Q: The target is a rhodanese domain-containing protein from Enterococcaceae: MPSISVQDFANHFHDDAVVILDTRDHSSFAEYHLDNAISMPATSVPNRFGELAKDKTYFVLSHSGRRSEVLANFLVNKGYNAVHVIGGMRAYRQAFVAVA

The starting design is an 86-residue minibinder: NDIFPEVFGMTAKEALEFLIRQLRKNAPAVLFGRMARELERVYRRSLREAKRIAPPGEIDAYVIYFLYLRYAELQEEIEEYEAENS

The predicted pose of the binder on its target:
């Protein structure tokens, strides 16, 4: 299953063919999110994955990385290029964002 | 394409039973009953929704998705409980 560390994620998430899929709930997204992320809460994904493009690579974010593994598996099965971010937003913020 | 290899080929009900068995093995006893009931509630709610919106051949996969989503949340809760009660 495709996965990416927060270090490699931070180095590649602004690539033109990459989209950040932020699957945390709306309140978490509103509190803090990466500028180029799209919000698709995990509970909405089965109803909304058709909005995604087959030619993009989706870096899937959850809070801790456990739910994004589920989500990436689902999307790959539907034919999308999805990669889950190990450790989620929590690990990313810990490594690269000094202020909460 | 294996979405969830541990439950490959299972019906949604079989996957629910598998996940409850995993909870019995890894959840603190004080949390197990509530967590099992949460998975059962997710199963029933997701099955109702899947019958409304999922293609007929994909109903089990749809329900299993929500079961695994909740299971991941429960595992986060177990980790937090154990960190606070070690």

How does it sit on the target?

A: Mainly along its fourth helix. Binder Tyr65 nestles among target Pro46, Val70, Leu71 and Phe74 and hydrogen-bonds to the backbone of target Ala42. Farther along, binder Glu73 and Glu79 form salt bridges with target Arg67 and Arg66, respectively. The binder's first helix also meets target Val70, Asn73 and Asn77. These structures and all effects on binding are computed, so they are plausible estimates rather than measurements.

Q: In the first round, does p.Leu69Arg + p.Glu79Asp give the binder better affinity?

A: No, far poorer predicted affinity. In the parent sequence, the best design so far, Leu69 rests against target Ala42 and Arg67, and Glu79 pairs with target Arg66. The variant cannot be placed reliably. Repulsion from target Arg67 is plausible, but the shortened acid may also matter.

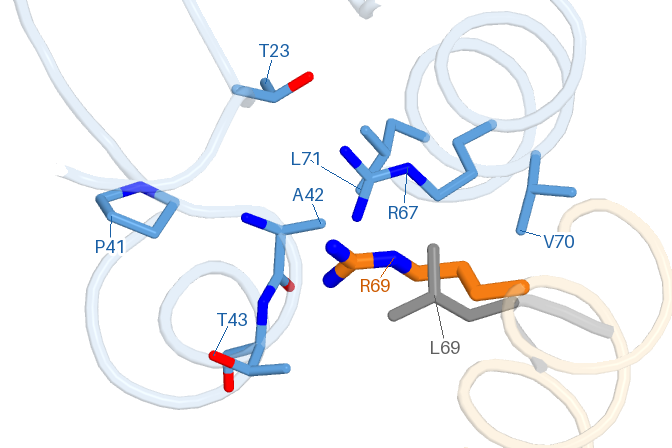
Change p.Leu69Arg is overlaid on the parent's pose, with the old side chain gray, the new one orange and target residues, including Ala42 and Arg67, blue. Only one of the repeated predictions is pictured each time, with dashes for its possible hydrogen bonds; the text goes by what most predictions agree on, which may be fewer bonds.

Q: What consequence does p.Leu69Phe have?

A: Modelled binding becomes weaker. No dependable pose emerges, but the space leucine fills beside target Ala42 and Arg67 may be too tight for a ring.

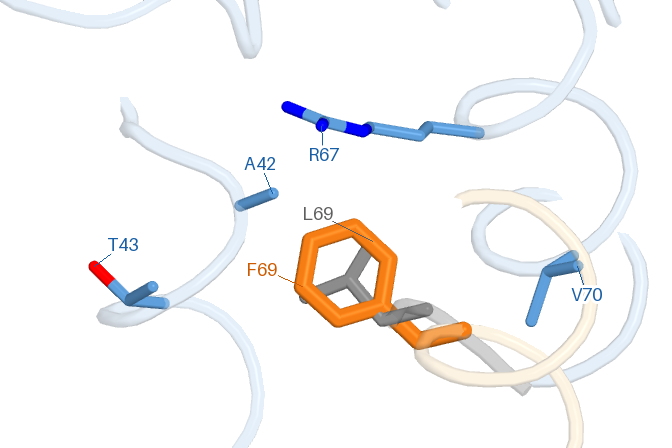
Change p.Leu69Phe is shown near target Ala42, Arg67 and Val70.

Q: Does p.Ala72Val cost us anything?

A: Yes, some predicted binding is lost. Binder Ala72 lies against target Arg66 and Arg67. Branched valine may crowd them, though the variant's placement is uncertain.

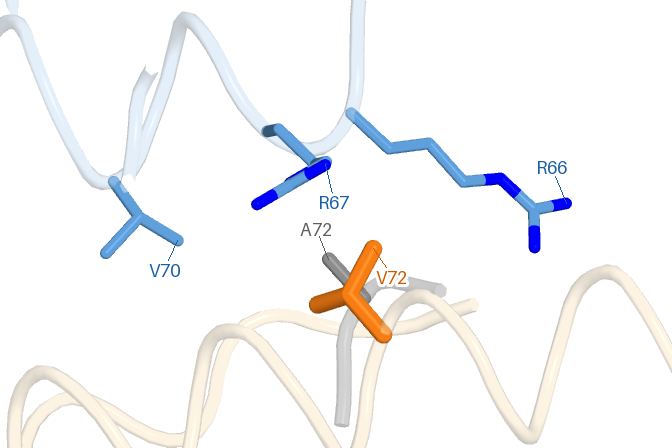
Change p.Ala72Val is shown near target Arg66 and Arg67.

Q: What's the verdict on p.Tyr62Leu?

A: Indifferent: computed binding hardly moves, so the parent sequence stays. Leucine touches target Pro46 as tyrosine does, suggesting the ring is dispensable, although binder Phe66 loses contact with that proline.

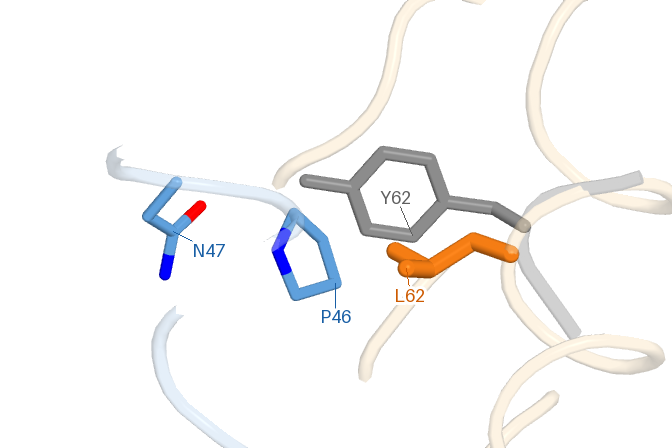
Change p.Tyr62Leu is shown near target Pro46 and Asn47.

Q: What's p.Tyr65Trp likely to do to binding?

A: It is expected to diminish it greatly. Binder Tyr65 fits a hydrophobic pocket around target Leu71 and Phe74. Tryptophan may be too bulky, but there is no trustworthy pose to confirm that.

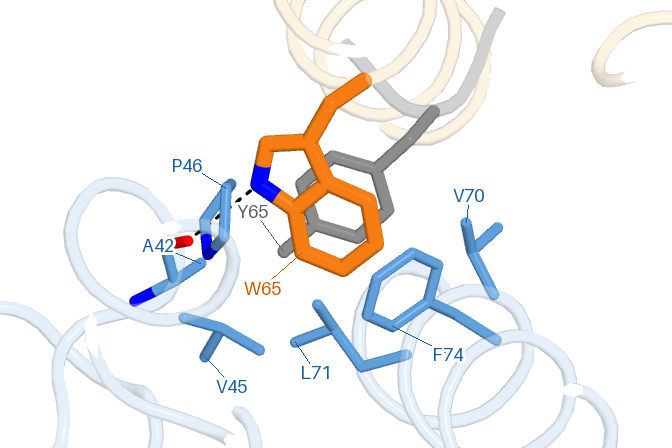
Change p.Tyr65Trp is shown among target Ala42, Pro46, Leu71 and Phe74.

Q: Does p.Gln22Tyr + p.Gln75Glu improve on the parent sequence's affinity?

A: No, predicted affinity is about equal. Binder position 22, in the second helix, has no lasting target contact either way. Binder Glu75 adds a salt bridge to target Arg66, and binder Tyr62 reaches target Phe74, but binder Ile3 lets go of target Asn73 and Asn77, perhaps offsetting that.

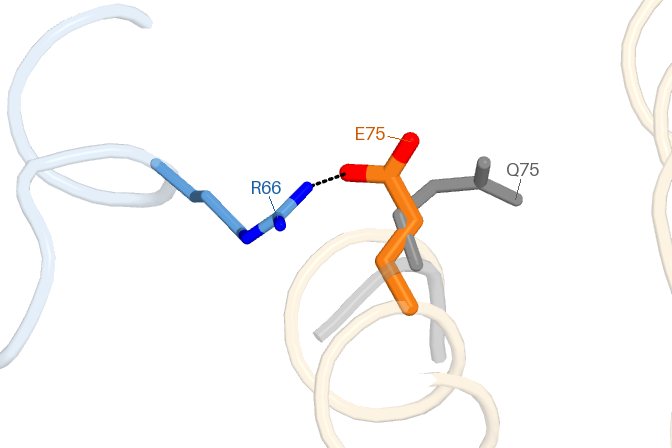
Change p.Gln75Glu is shown beside target Arg66.

Q: What follows from p.Gln75Glu alone?

A: Modelled binding is essentially unchanged, and the change is not kept. The salt bridge forms again, while binder Ile3 loses some contact with target Asn73. Target Arg66 already pairs with binder Glu79, so another acid may add little.

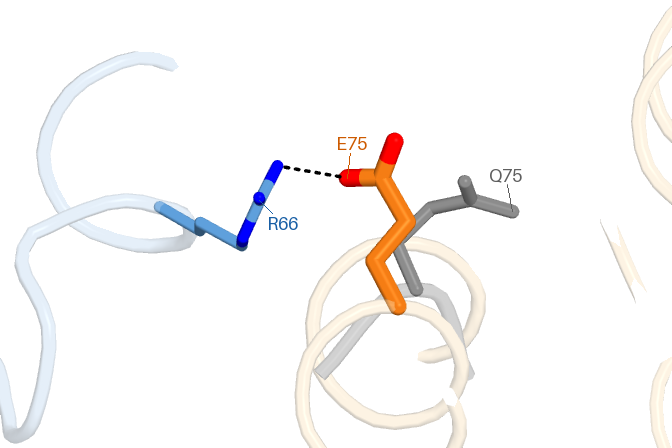
The single change p.Gln75Glu is shown with target Arg66.

Q: Is there a cost to p.Ala61Gln?

A: No, it gains predicted binding and joins the parent sequence. Alanine here makes no consistent contact, whereas glutamine just reaches target Asn77 and Lys78. Binder Leu69 also meets target Val70. A longer polar side chain may suit this polar edge, though such light contact explains little.

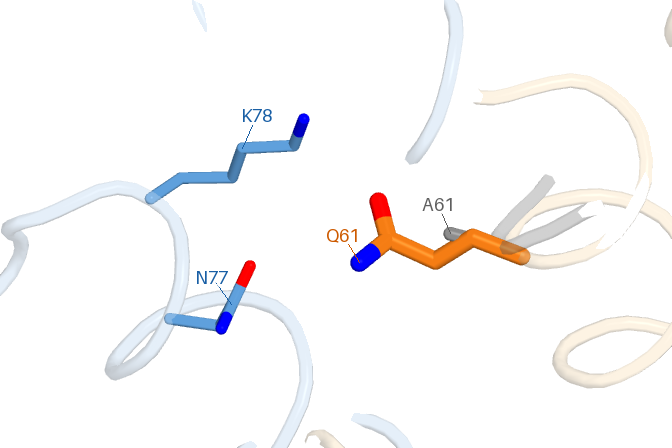
Change p.Ala61Gln is shown near target Asn77 and Lys78.

Q: What's the verdict on p.Tyr68Gly + p.Glu73Asp?

A: Favorable: much stronger computed binding, and both changes carry forward. Binder Tyr68 leans on target Val70, which glycine only grazes, while binder Asp73 preserves the salt bridge to target Arg67. Binder Asp2 and Phe4 now engage target Asn73, although binder Ile3 and Tyr65 shed some contacts. Removing the ring may let the first helix settle differently, but neither change is tested alone.

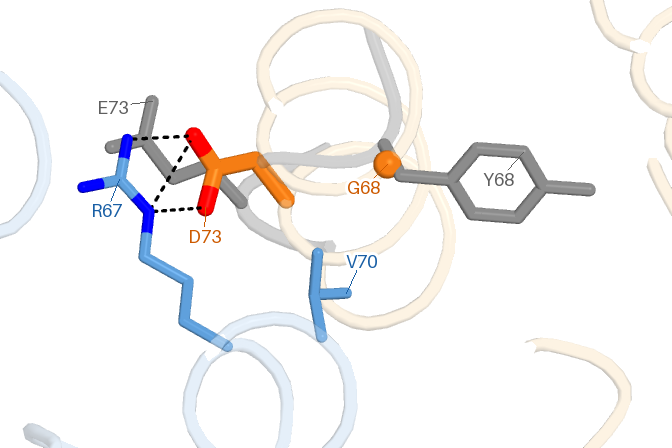
Changes p.Tyr68Gly + p.Glu73Asp are shown with target Arg67 and Val70.

Q: What's p.Gln61Ile + p.Asp73Ala likely to do?

A: Diminish binding, by the prediction. In the current parent sequence, Gln61 hydrogen-bonds to target Lys78; isoleucine touches target Phe74 instead. Alanine gives up the salt bridge to target Arg67, and binder Glu76 loses its bridge to target Arg90. Any of these polar losses could contribute.

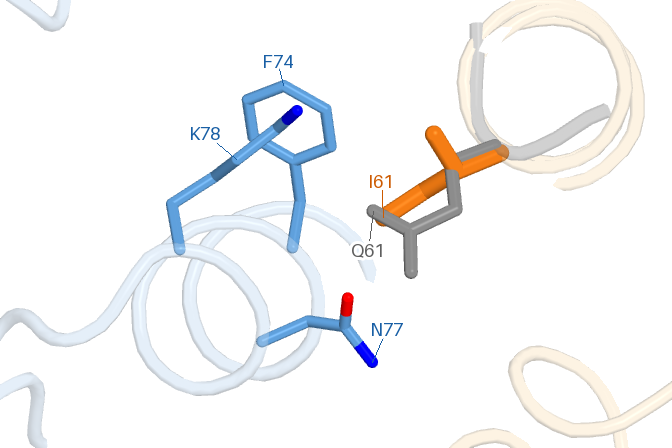
Change p.Gln61Ile is shown near target Phe74, Asn77 and Lys78.

Q: Does p.Ala72Ile give better affinity?

A: No, poorer predicted affinity. Isoleucine still meets target Arg66 and Arg67, but binder Leu69 parts from target Ala42, and binder Glu76 from target Arg90. Together with the valine round, this suggests the helix needs a small residue here to sit close.

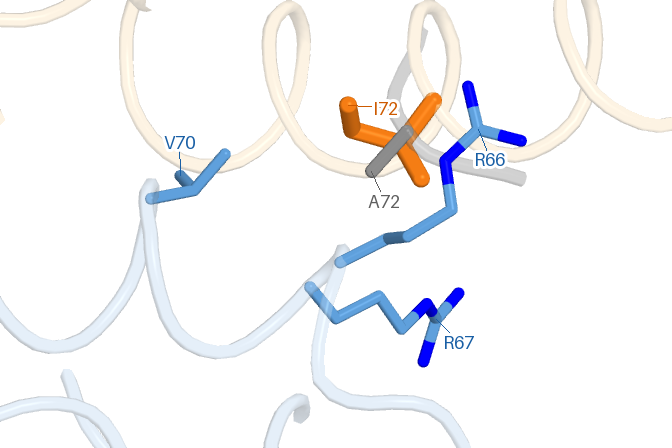
Change p.Ala72Ile is shown near target Arg66, Arg67 and Val70.

Q: What consequence does p.Asp2Arg + p.Phe66Thr have?

A: Modelled binding becomes far weaker. Binder Asp2 sits near the like-charged target Glu69 but hydrogen-bonds to target Asn73; arginine merely brushes target Met1 and Glu69. Threonine loses binder Phe66's contact with target Pro46, and binder Phe8 and Tyr65 lose hydrophobic contacts too. Those losses may outweigh any relief of repulsion.

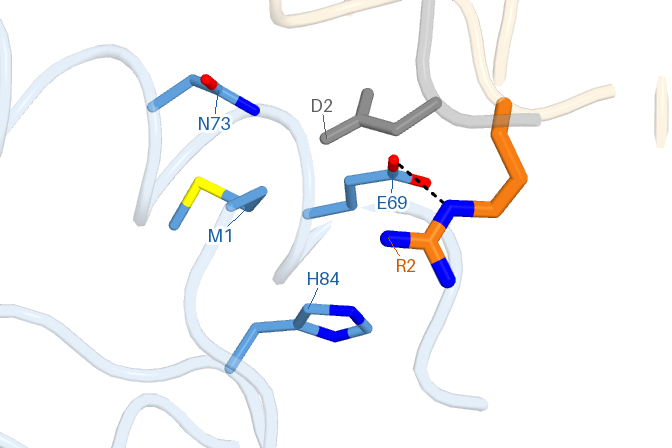
Change p.Asp2Arg is shown near target Met1, Glu69 and Asn73.

Q: Does p.Tyr65Trp cost anything in the current parent sequence?

A: Yes, a great deal of predicted binding. Tryptophan keeps the hydrogen bond to target Ala42 and most pocket contacts, yet binder Phe8 leaves target Val70, and binder Glu58 loses its salt bridge to target Lys78. The larger ring may shift the binder, though the contacts only partly explain so large a drop.

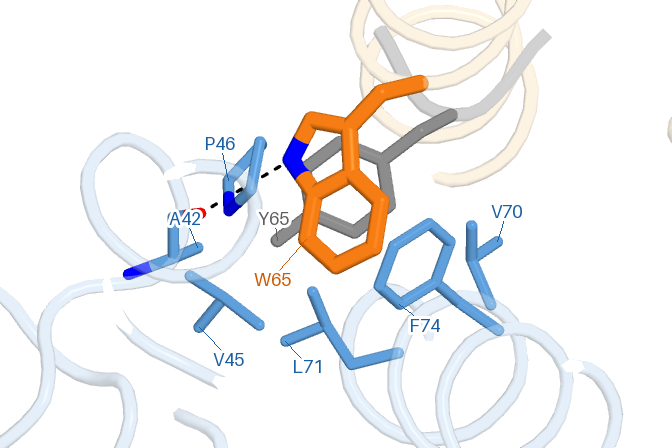
Change p.Tyr65Trp is shown among target Ala42, Val45, Leu71 and Phe74.

Q: And the verdict on p.Tyr65Phe?

A: Indifferent: no real difference in computed binding, so tyrosine stays. Phenylalanine loses the hydrogen bond but still lies against target Val45, Pro46, Leu71 and Phe74. The ring appears to matter more than the hydroxyl.

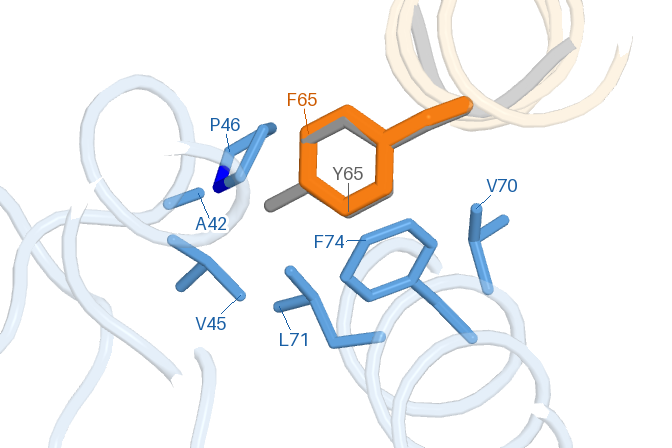
Change p.Tyr65Phe is shown among target Ala42, Pro46 and Phe74.

Q: What's the likely effect of p.Tyr65Asn + p.Phe66Arg?

A: Binding is expected to fall sharply. Of the pocket residues, asparagine reaches only target Phe74, while arginine trades contact with target Pro46 for a hydrogen bond to the backbone of target Thr43. New polar contacts apparently cannot replace the buried surface of these rings.

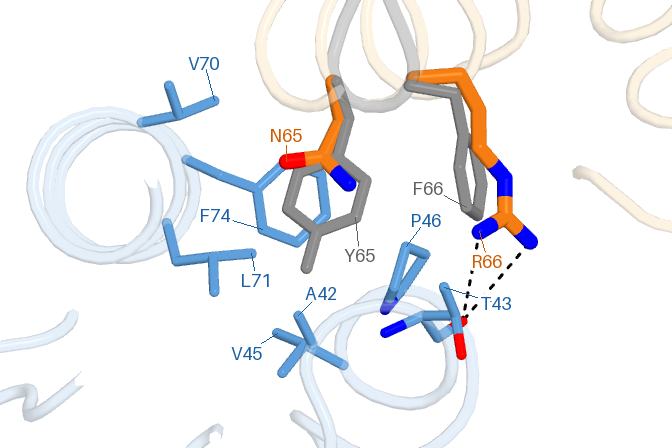
Changes p.Tyr65Asn + p.Phe66Arg are shown near target Thr43, Pro46 and Phe74.

Q: Does p.Asp2Ser + p.Phe4Trp give better affinity?

A: Yes, better predicted affinity, and this becomes the parent sequence. Serine gives up the hydrogen bond to target Asn73 but removes a negative charge near target Glu69. Tryptophan keeps phenylalanine's contacts with target Val70 and Asn73 and extends to that glutamate. Less repulsion, broader coverage or both could be responsible.

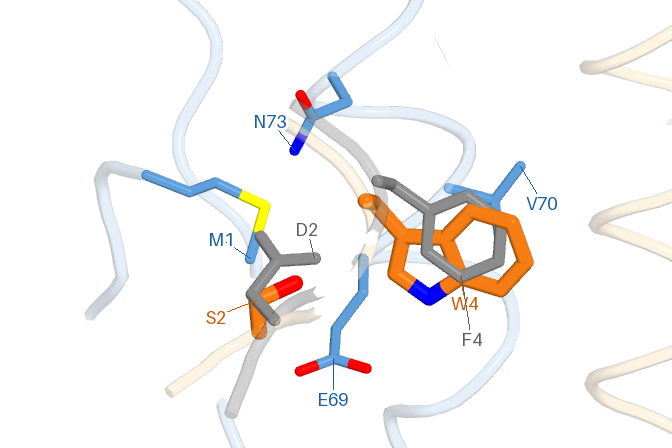
Changes p.Asp2Ser + p.Phe4Trp are shown near target Glu69, Val70 and Asn73.

Q: What consequence does p.Trp4Tyr have?

A: Modelled binding becomes weaker. Tyrosine no longer reaches target Glu69, and binder Pro5 and Phe8 slip from target Asn73, although binder Ser2 gains a hydrogen bond to the glutamate. Tryptophan's broader ring may help seat the first helix.

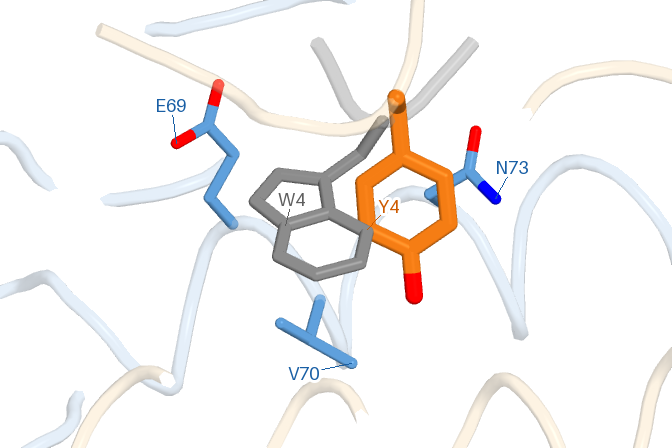
Change p.Trp4Tyr is shown near target Glu69, Val70 and Asn73.

Q: Which design ranks highest overall?

A: The one with p.Asp2Ser + p.Phe4Trp + p.Ala61Gln + p.Tyr68Gly + p.Glu73Asp, which has a confidently modelled interface and is predicted to bind far better than the start: NSIWPEVFGMTAKEALEFLIRQLRKNAPAVLFGRMARELERVYRRSLREAKRIAPPGEIDQYVIYFLGLRYADLQEEIEEYEAENS

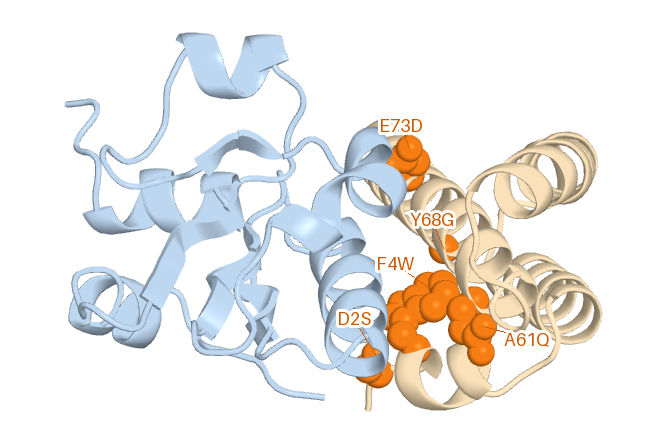
The final complex shows the target pale blue, the binder pale orange and side chains that differ from the start as orange spheres.

Q: What does this target want from a binder?

A: The predictions favor a hydrophobic center: tyrosine or phenylalanine at binder position 65, in the pocket of target Val45, Pro46, Leu71 and Phe74, flanked by binder Phe66, Leu69 and tyrosine or leucine at 62. Alongside, binder Trp4 and Phe8 cover target Val70 and Asn73. Small residues are favored at binder 72 and perhaps 68, though glycine there, like serine at 2, is introduced only with another change.

At the edges, they favor polar partners: binder Glu58 and Gln61 near target Lys78, and binder Asp73, Glu76 and Glu79 facing target Arg66, Arg67 and Arg90, with no evident gain from another acid at binder 75. In the binder, they argue against tryptophan at 65, phenylalanine at 69, branched residues at 72 and tyrosine at 4. Paired changes also caution against arginine at 69, replacing the rings at 65 and 66 with polar side chains, and making 61 and 73 nonpolar.